# Mutations in a minibinder against ribonuclease P protein component 2

Target, ribonuclease P protein component 2 from DPANN group archaea: MKIKPMLPSLKEKKRYISFEIVSKEKFSADETAEAVNSSVLELLGTLETGKAGILFLKDKFQNNAGVVKTGHRYVDKVRTALALIKNIDNRDVVFRTRIVSGTLKKAINKFNEIKRTER

Starting binder, 77 residues: GKRLFDMIDRIIDRLDKVIKFRKEEGDDDVDEFEKKVEEFMKKVEKALEKGKSSEEFREDILKIAIKFILPFEDIFD

Backbone model:
């Protein structure tokens, strides 16, 4: 018998937030993750941040574009936290959400598709 | 504390930019929007005077930011 440890109350839907950083400068995955995590904690507080289950996907961050994973109920809160980031290490930034998706693949593909079309 | 005030400053800065954008677009509801921002500021001031719990205060801040900032995320430079 295979063990099925998943409980209905633990089967939380996840969402992937594809974002870009509008800035004259390029940022590393590490400093971006730190800024994102700090803004989410400041806006949501410790308890709600823990419930959000936020995960910055460092391996998907390049050219000032990346993906954040979070619980589906926290998407708007996390997006708002991104929108409130004014700088990274005193360098001006603007975070913009491009797409929210239930799968990582769609979040990455839709972002690339949108950039090509906007040319 | 001090971090909460920094977050409030960022929210106010973003709200000011949204108000400016809506005025430049000739939006008919700008006066109503500015009134809601003022109501938010009075609620913040009142909560601080009464020493209200930071969690209740934070939830009100979240609601305002989601409602009035998030829809305008594309206008920020």

The target site comprised a helical surface (Glu42 to Leu44, Asp76 to Leu84), the loop residue Lys86 and a strand (Val94 to Ile99). The binder met it with helix 1, helix 3 and a C-terminal loop. All structures and binding changes were computed, and none was confirmed by measurement.

Each step mutated the best design so far, called the reference. Mutations always refer to the binder.

## Step 1: F76W

Phe76, in the C-terminal loop, lay against target Val94 and made a backbone hydrogen bond to target Arg96. Following F76W, the complex was predicted to be less stable, and the mutation was dropped. Trp76 kept both contacts, but binder Asp13 lost its salt bridge to target Lys86. The larger ring apparently added nothing useful.

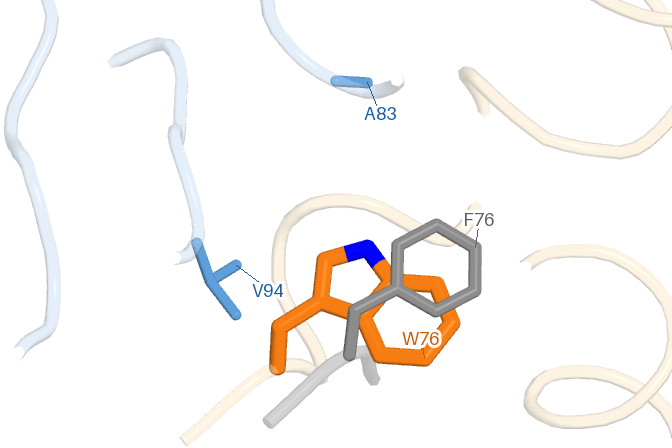
F76W near target Ala83 and Val94, with the old side chain gray, the new one orange and target residues blue. Throughout, dashed lines are the polar contacts of just the one model drawn; the description keeps to bonds found in a majority of the models.

## Step 2: S54P

Ser54, in helix 3, had no steady contact with the target. S54P seemed binding-neutral in the prediction and was not retained. Pro54 was likewise out of contact, which may explain the indifference.

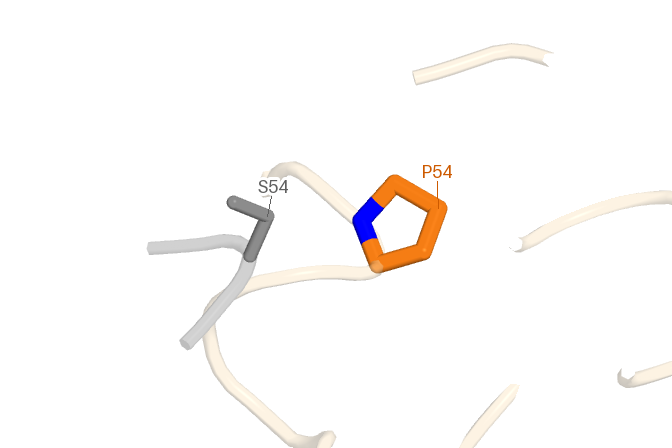
S54P, with the old binder laid onto the new pose and no target residue close enough to draw.

## Step 3: D13S, E59K, L62I and D74Y

Asp13, in helix 1, formed a salt bridge with target Lys86. In helix 3, Glu59 had no steady partner and Leu62 touched target Leu43 and Lys77. Loop residue Asp74 made a backbone hydrogen bond to target Arg96. Together, the mutations appeared beneficial to predicted binding, and the variant became the reference.

Ser13 hydrogen-bonded to target Lys86, Lys59 stayed out of contact and Tyr74 only grazed target Arg96. Ile62 added target Leu44 to its neighbors, while binder Ile66 gained target Asp76. Broader packing by helix 3 may have helped, but no single mutation could be credited.

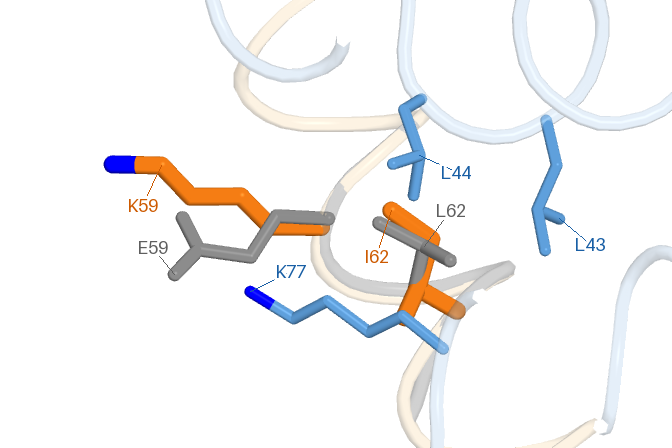
L62I and E59K with target Leu43, Leu44 and Lys77.

## Step 4: R10F, I11L, R58I and I69V

In helix 1, Arg10 formed a salt bridge with target Glu42 and hydrogen bonds to Ser39 and the Leu84 backbone, while Ile11 rested on target Leu84. In helix 3, Arg58 hydrogen-bonded to the backbone of target Glu42 and Leu43, and Ile69 brushed target Leu84. The computed verdict was greatly reduced binding, and the set was discarded.

The variant could not be placed reliably on the target. Hydrophobic side chains cannot supply the arginines' polar bonds, a plausible but unisolated cause.

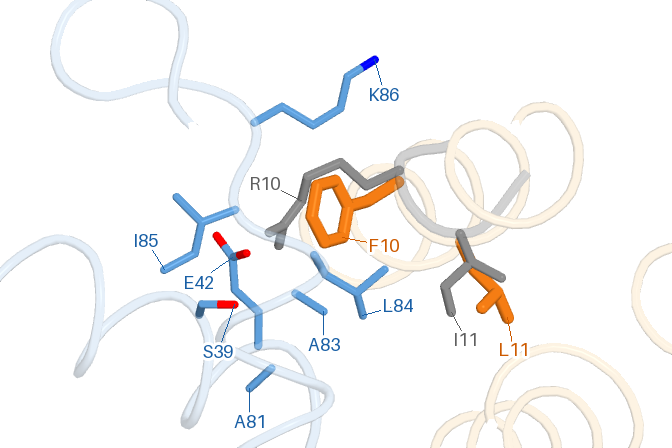
R10F and I11L, with the variant laid onto the earlier pose near target Ser39, Glu42, Leu84 and Lys86.

## Step 5: R10L, I11V, R58W and D77S

This step changed the same arginines and Ile11, which faced the target around Glu42 and Leu84, along with terminal Asp77, which skimmed target Val94. Following these mutations, the modelled complex was much less stable, and the reference stood. Again no dependable pose emerged. Both sets had replaced the arginines with hydrophobic residues, but both had also altered Ile11, so the cause remained unresolved.

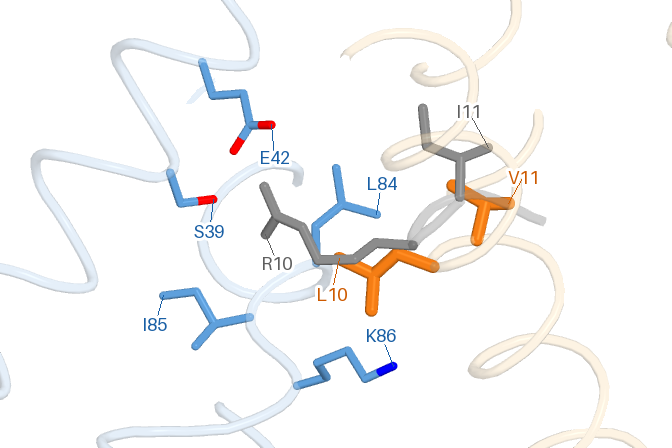
R10L and I11V with target Ser39, Glu42, Leu84, Ile85 and Lys86.

## Step 6: K2I

Lys2, in the N-terminal loop, made no lasting target contact. K2I seemed to help predicted binding and was carried forward into the new reference.

Ile2 made no such contact either, but the pose shifted. Binder Asp9 gained a salt bridge to target Lys86, Arg14 settled against target Ala83 and Lys17 reached target Val94. Hydrogen bonds from binder Arg10, Ser13 and Arg14 were lost. The benefit was presumably indirect, and the contacts did not show how it arose.

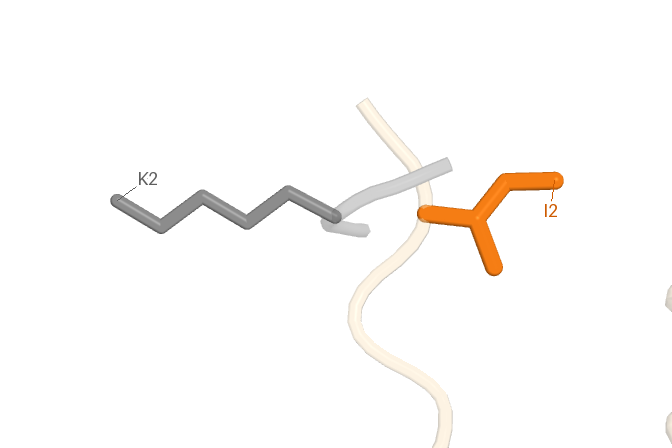
K2I, with no target residue close enough to draw.

## Step 7: L70V

Leu70, in the loop after helix 3, nestled against target Asp76 and Arg79 and made a backbone hydrogen bond to Arg79. L70V appeared strongly detrimental to predicted binding and was rejected. In a shifted pose, Val70 touched target Arg79 and Thr80 but lost Asp76 and the hydrogen bond. Valine, shorter and branched near the backbone, probably could not fill the same space.

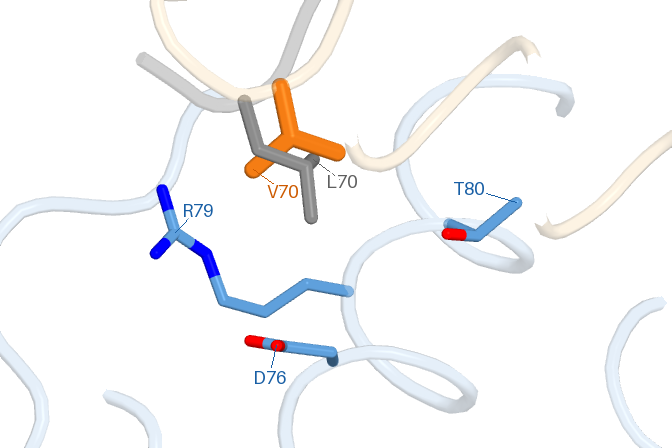
L70V with target Asp76, Arg79 and Thr80.

## Step 8: S13I, I62L, E73N and Y74D

Ser13 touched target Lys86, and Ile62 touched target Leu43 and Lys77. Loop residue Glu73 formed a salt bridge with target Arg79, contacted Arg96 and hydrogen-bonded to Thr97. Tyr74 paired backbone to backbone with target Thr97 and leaned on Arg98. The predicted verdict was much weaker binding, so none of the mutations was kept.

The pose moved, and Ile13 left the interface, although Leu62 kept its packing. Asn73 bonded only to the backbone of target Phe95, and Asp74 hardly reached target Arg96. Binder Arg10 also lost its salt bridge to target Glu42. The loop's loosened hold on the strand probably contributed.

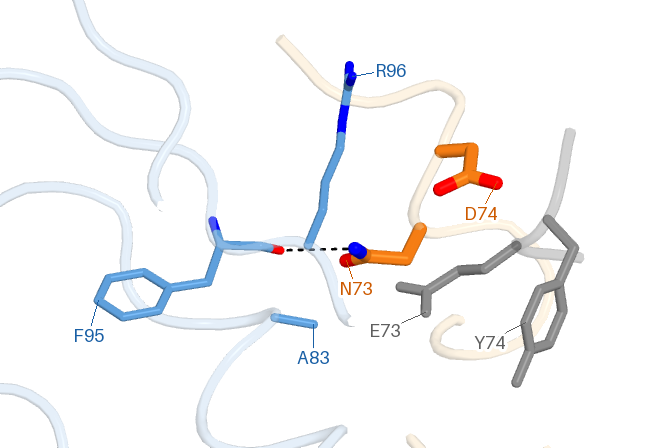
E73N and Y74D near target Ala83, Phe95 and Arg96, with the old binder laid onto the new pose.

## Step 9: D77N

Terminal Asp77 had no stable partner on the target. Following D77N, the complex was computed to be less stable, and Asp77 stayed. Asn77 gained a hydrogen bond to target Arg96, but the binder shifted and its Asp9 lost the salt bridge to target Lys86. Removing a negative charge near an arginine-rich strand may also have been unfavorable.

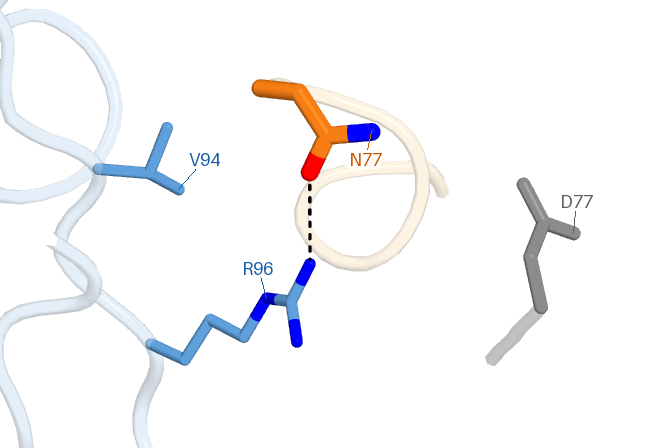
D77N near target Val94 and Arg96, with the old binder laid onto the new pose.

## Step 10: F76W

F76W was tried on the current reference, where Phe76 only grazed target Arg98. It seemed to hurt predicted binding severely and was dropped. Trp76 lay against target Val94 in an altered pose that lacked the salt bridge from binder Asp9 to target Lys86. In both backgrounds, accommodating tryptophan apparently disturbed contacts of helix 1.

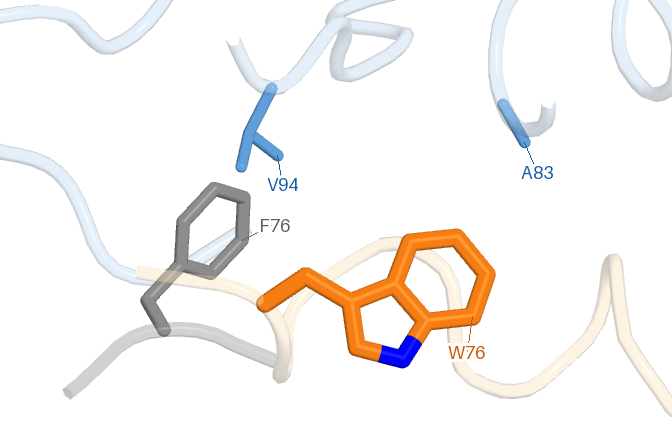
F76W near target Ala83 and Val94, with the old binder laid onto the new pose.

## Step 11: R14W

Arg14, in helix 1, rested against target Ala83. R14W appeared highly detrimental to modelled binding and was not adopted. No trustworthy pose was obtained. A broad, rigid ring may not fit where the slender, flexible arginine did.

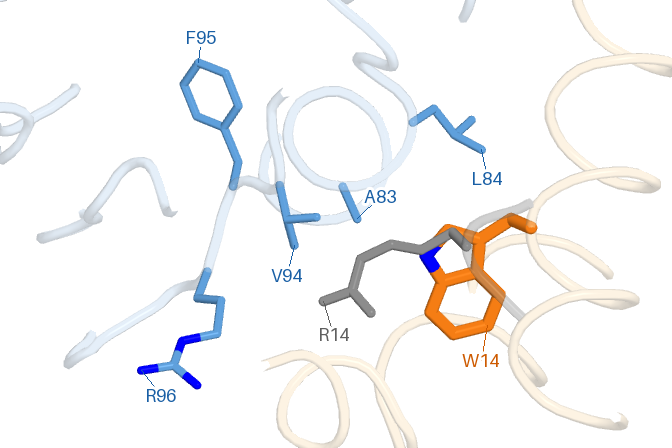
R14W with target Ala83, Leu84, Val94, Phe95 and Arg96.

## Step 12: S13Y, R58G, I61V and A65Y

Ser13 contacted target Lys86. In helix 3, Arg58 met target Leu43, Ile61 lightly touched target Leu43, Thr80 and Leu84, and Ala65 sat on target Thr80. The computed verdict was sharply reduced binding, leaving the reference unchanged.

Tyr13 lost contact, and Gly58 and Val61 made only glancing ones. Tyr65 spread across target Thr80, Ala83 and Leu84, while the pose shifted and binder Arg10 lost its salt bridge to target Glu42. Tyrosine may have wedged the helices apart, though the other mutations could equally have been responsible.

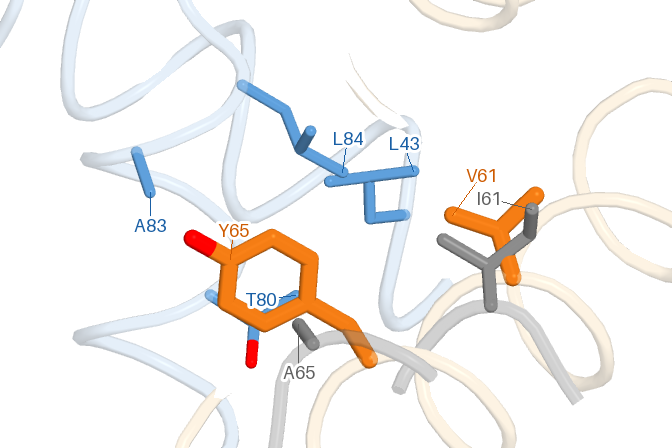
A65Y and I61V with target Leu43, Thr80, Ala83 and Leu84.

## Step 13: L70K

Leu70, lying against target Asp76 and Arg79, was changed to lysine. Following L70K, the predicted complex was far less stable, and leucine was retained. The variant had no reliable placement, despite the chance to pair with target Asp76. Together with L70V, this suggested a need for both leucine's shape and its nonpolar character.

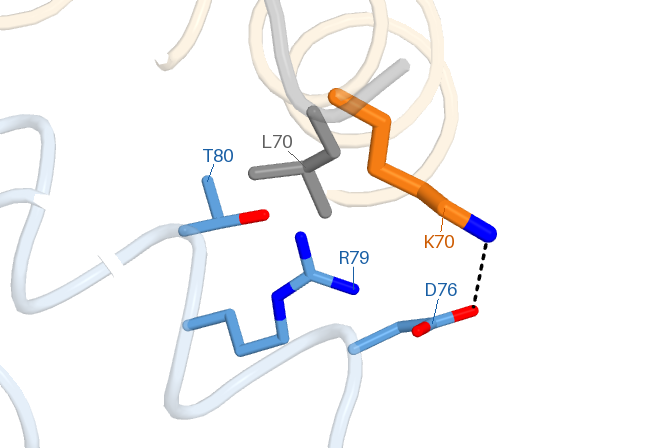
L70K with target Asp76, Arg79 and Thr80.

## Step 14: I69V

Ile69, at the end of helix 3, made only marginal contact with target Ala83. I69V seemed to hurt computed binding greatly and was discarded.

Val69 grazed target Leu84 instead, and the pose shifted. Binder Arg58 lost target Leu43, Ala65 lost target Thr80 and Leu70 lost its hydrogen bond to target Arg79. Ile69 may therefore have supported its neighbors' positions. This mutation could also have contributed to the result of step 4.

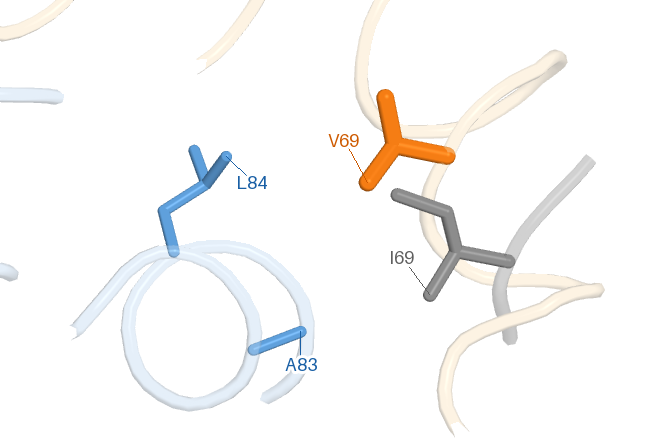
I69V with target Ala83 and Leu84.

## Step 15: E73N

Glu73 linked target Arg79, through a salt bridge, with Thr97, through hydrogen bonds. E73N alone appeared detrimental to predicted binding and was not kept. Asn73 bonded only to the backbone of target Phe95, and the pose changed. Shorter and uncharged, it probably could not span helix and strand. The loss was smaller than in step 8, suggesting that the other mutations there had added to it.

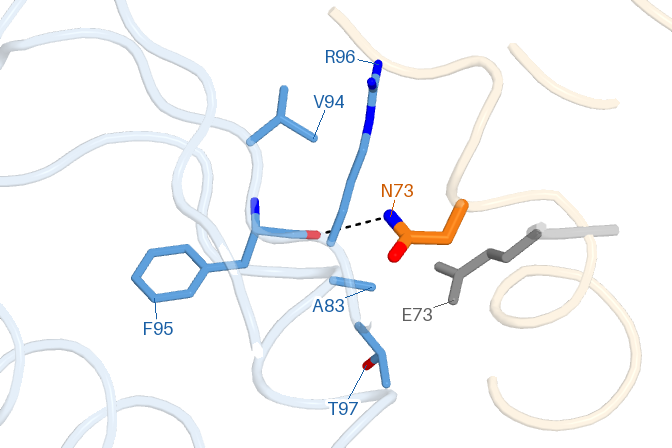
E73N near target Phe95, Arg96 and Thr97, with the old binder laid onto the new pose.

## Step 16: R10Q, A65I, Y74F and F76E

Arg10 paired with target Glu42 and touched Leu84 and Lys86, while Ala65 sat on target Thr80. Tyr74 contacted target Thr97 and Arg98, and Phe76 brushed Arg98. The verdict from modelling was much poorer binding, and the set was rejected. No credible pose resulted. Lost charge at position 10 or added bulk at position 65 would fit earlier steps, but neither was isolated.

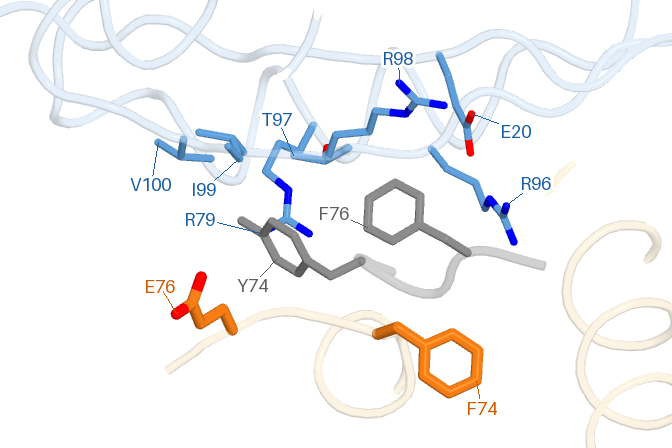
F76E and Y74F, with the variant laid onto the earlier pose near target Arg79, Arg96, Thr97 and Arg98.

## Step 17: E73Q

Glu73, the partner of target Arg79 and Thr97, was replaced by its neutral counterpart. Following E73Q, the complex was predicted to be less stable, and glutamate stayed. In a shifted pose, Gln73 still touched target Thr97 and bonded to its backbone, but the salt bridge was gone. Since glutamine preserves length and, like asparagine, removes charge, the charge probably mattered.

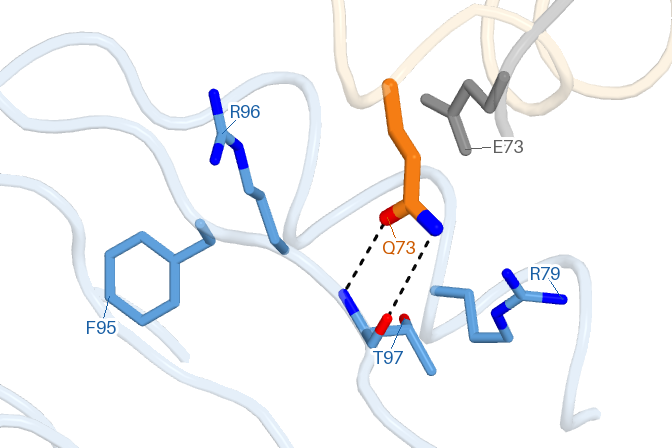
E73Q near target Arg79, Phe95, Arg96 and Thr97, with the old binder laid onto the new pose.

## The final design

The best design, from step 6, carried K2I, D13S, E59K, L62I and D74Y. It was predicted to bind far better than the starting design, with a confidently modelled interface.

Final sequence: GIRLFDMIDRIISRLDKVIKFRKEEGDDDVDEFEKKVEEFMKKVEKALEKGKSSEEFRKDIIKIAIKFILPFEYIFD

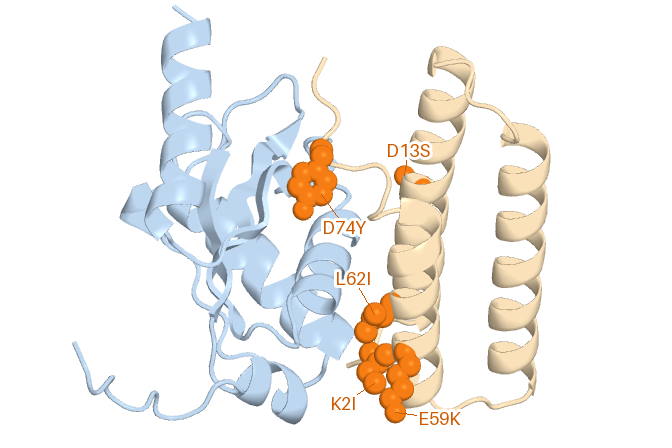
The final complex, with the target pale blue, the binder pale orange and side chains that differ from the start as orange spheres.

## What the predictions favor

The predictions favored nonpolar packing on the target's helices, flanked by complementary charges. Binder Met7, Ile11, Ile62 and Ala65 covered target Leu43, Lys77, Thr80 and Leu84. Around them, binder Arg3 and Arg10 paired with target Glu42, and binder Asp9 with target Lys86. Every variant lacking Arg10 fared badly, although each carried other mutations.

Single mutations gave the clearest guidance. They favored leucine at binder position 70 against target Asp76 and Arg79, isoleucine at 69, flexible arginine at 14 over target Ala83, and glutamate at 73 to link target Arg79 with Thr97. Isoleucine at 2 was preferred to lysine despite making no steady contact. Tyr74 extended the interface along the target strand, though its contribution was not isolated.

The changes to avoid were tryptophan at 14 or 76, valine at 69 or 70, lysine at 70, and loss of negative charge at 73 or 77. A new local contact was no assurance of better predicted binding when the rest of the binder moved with it.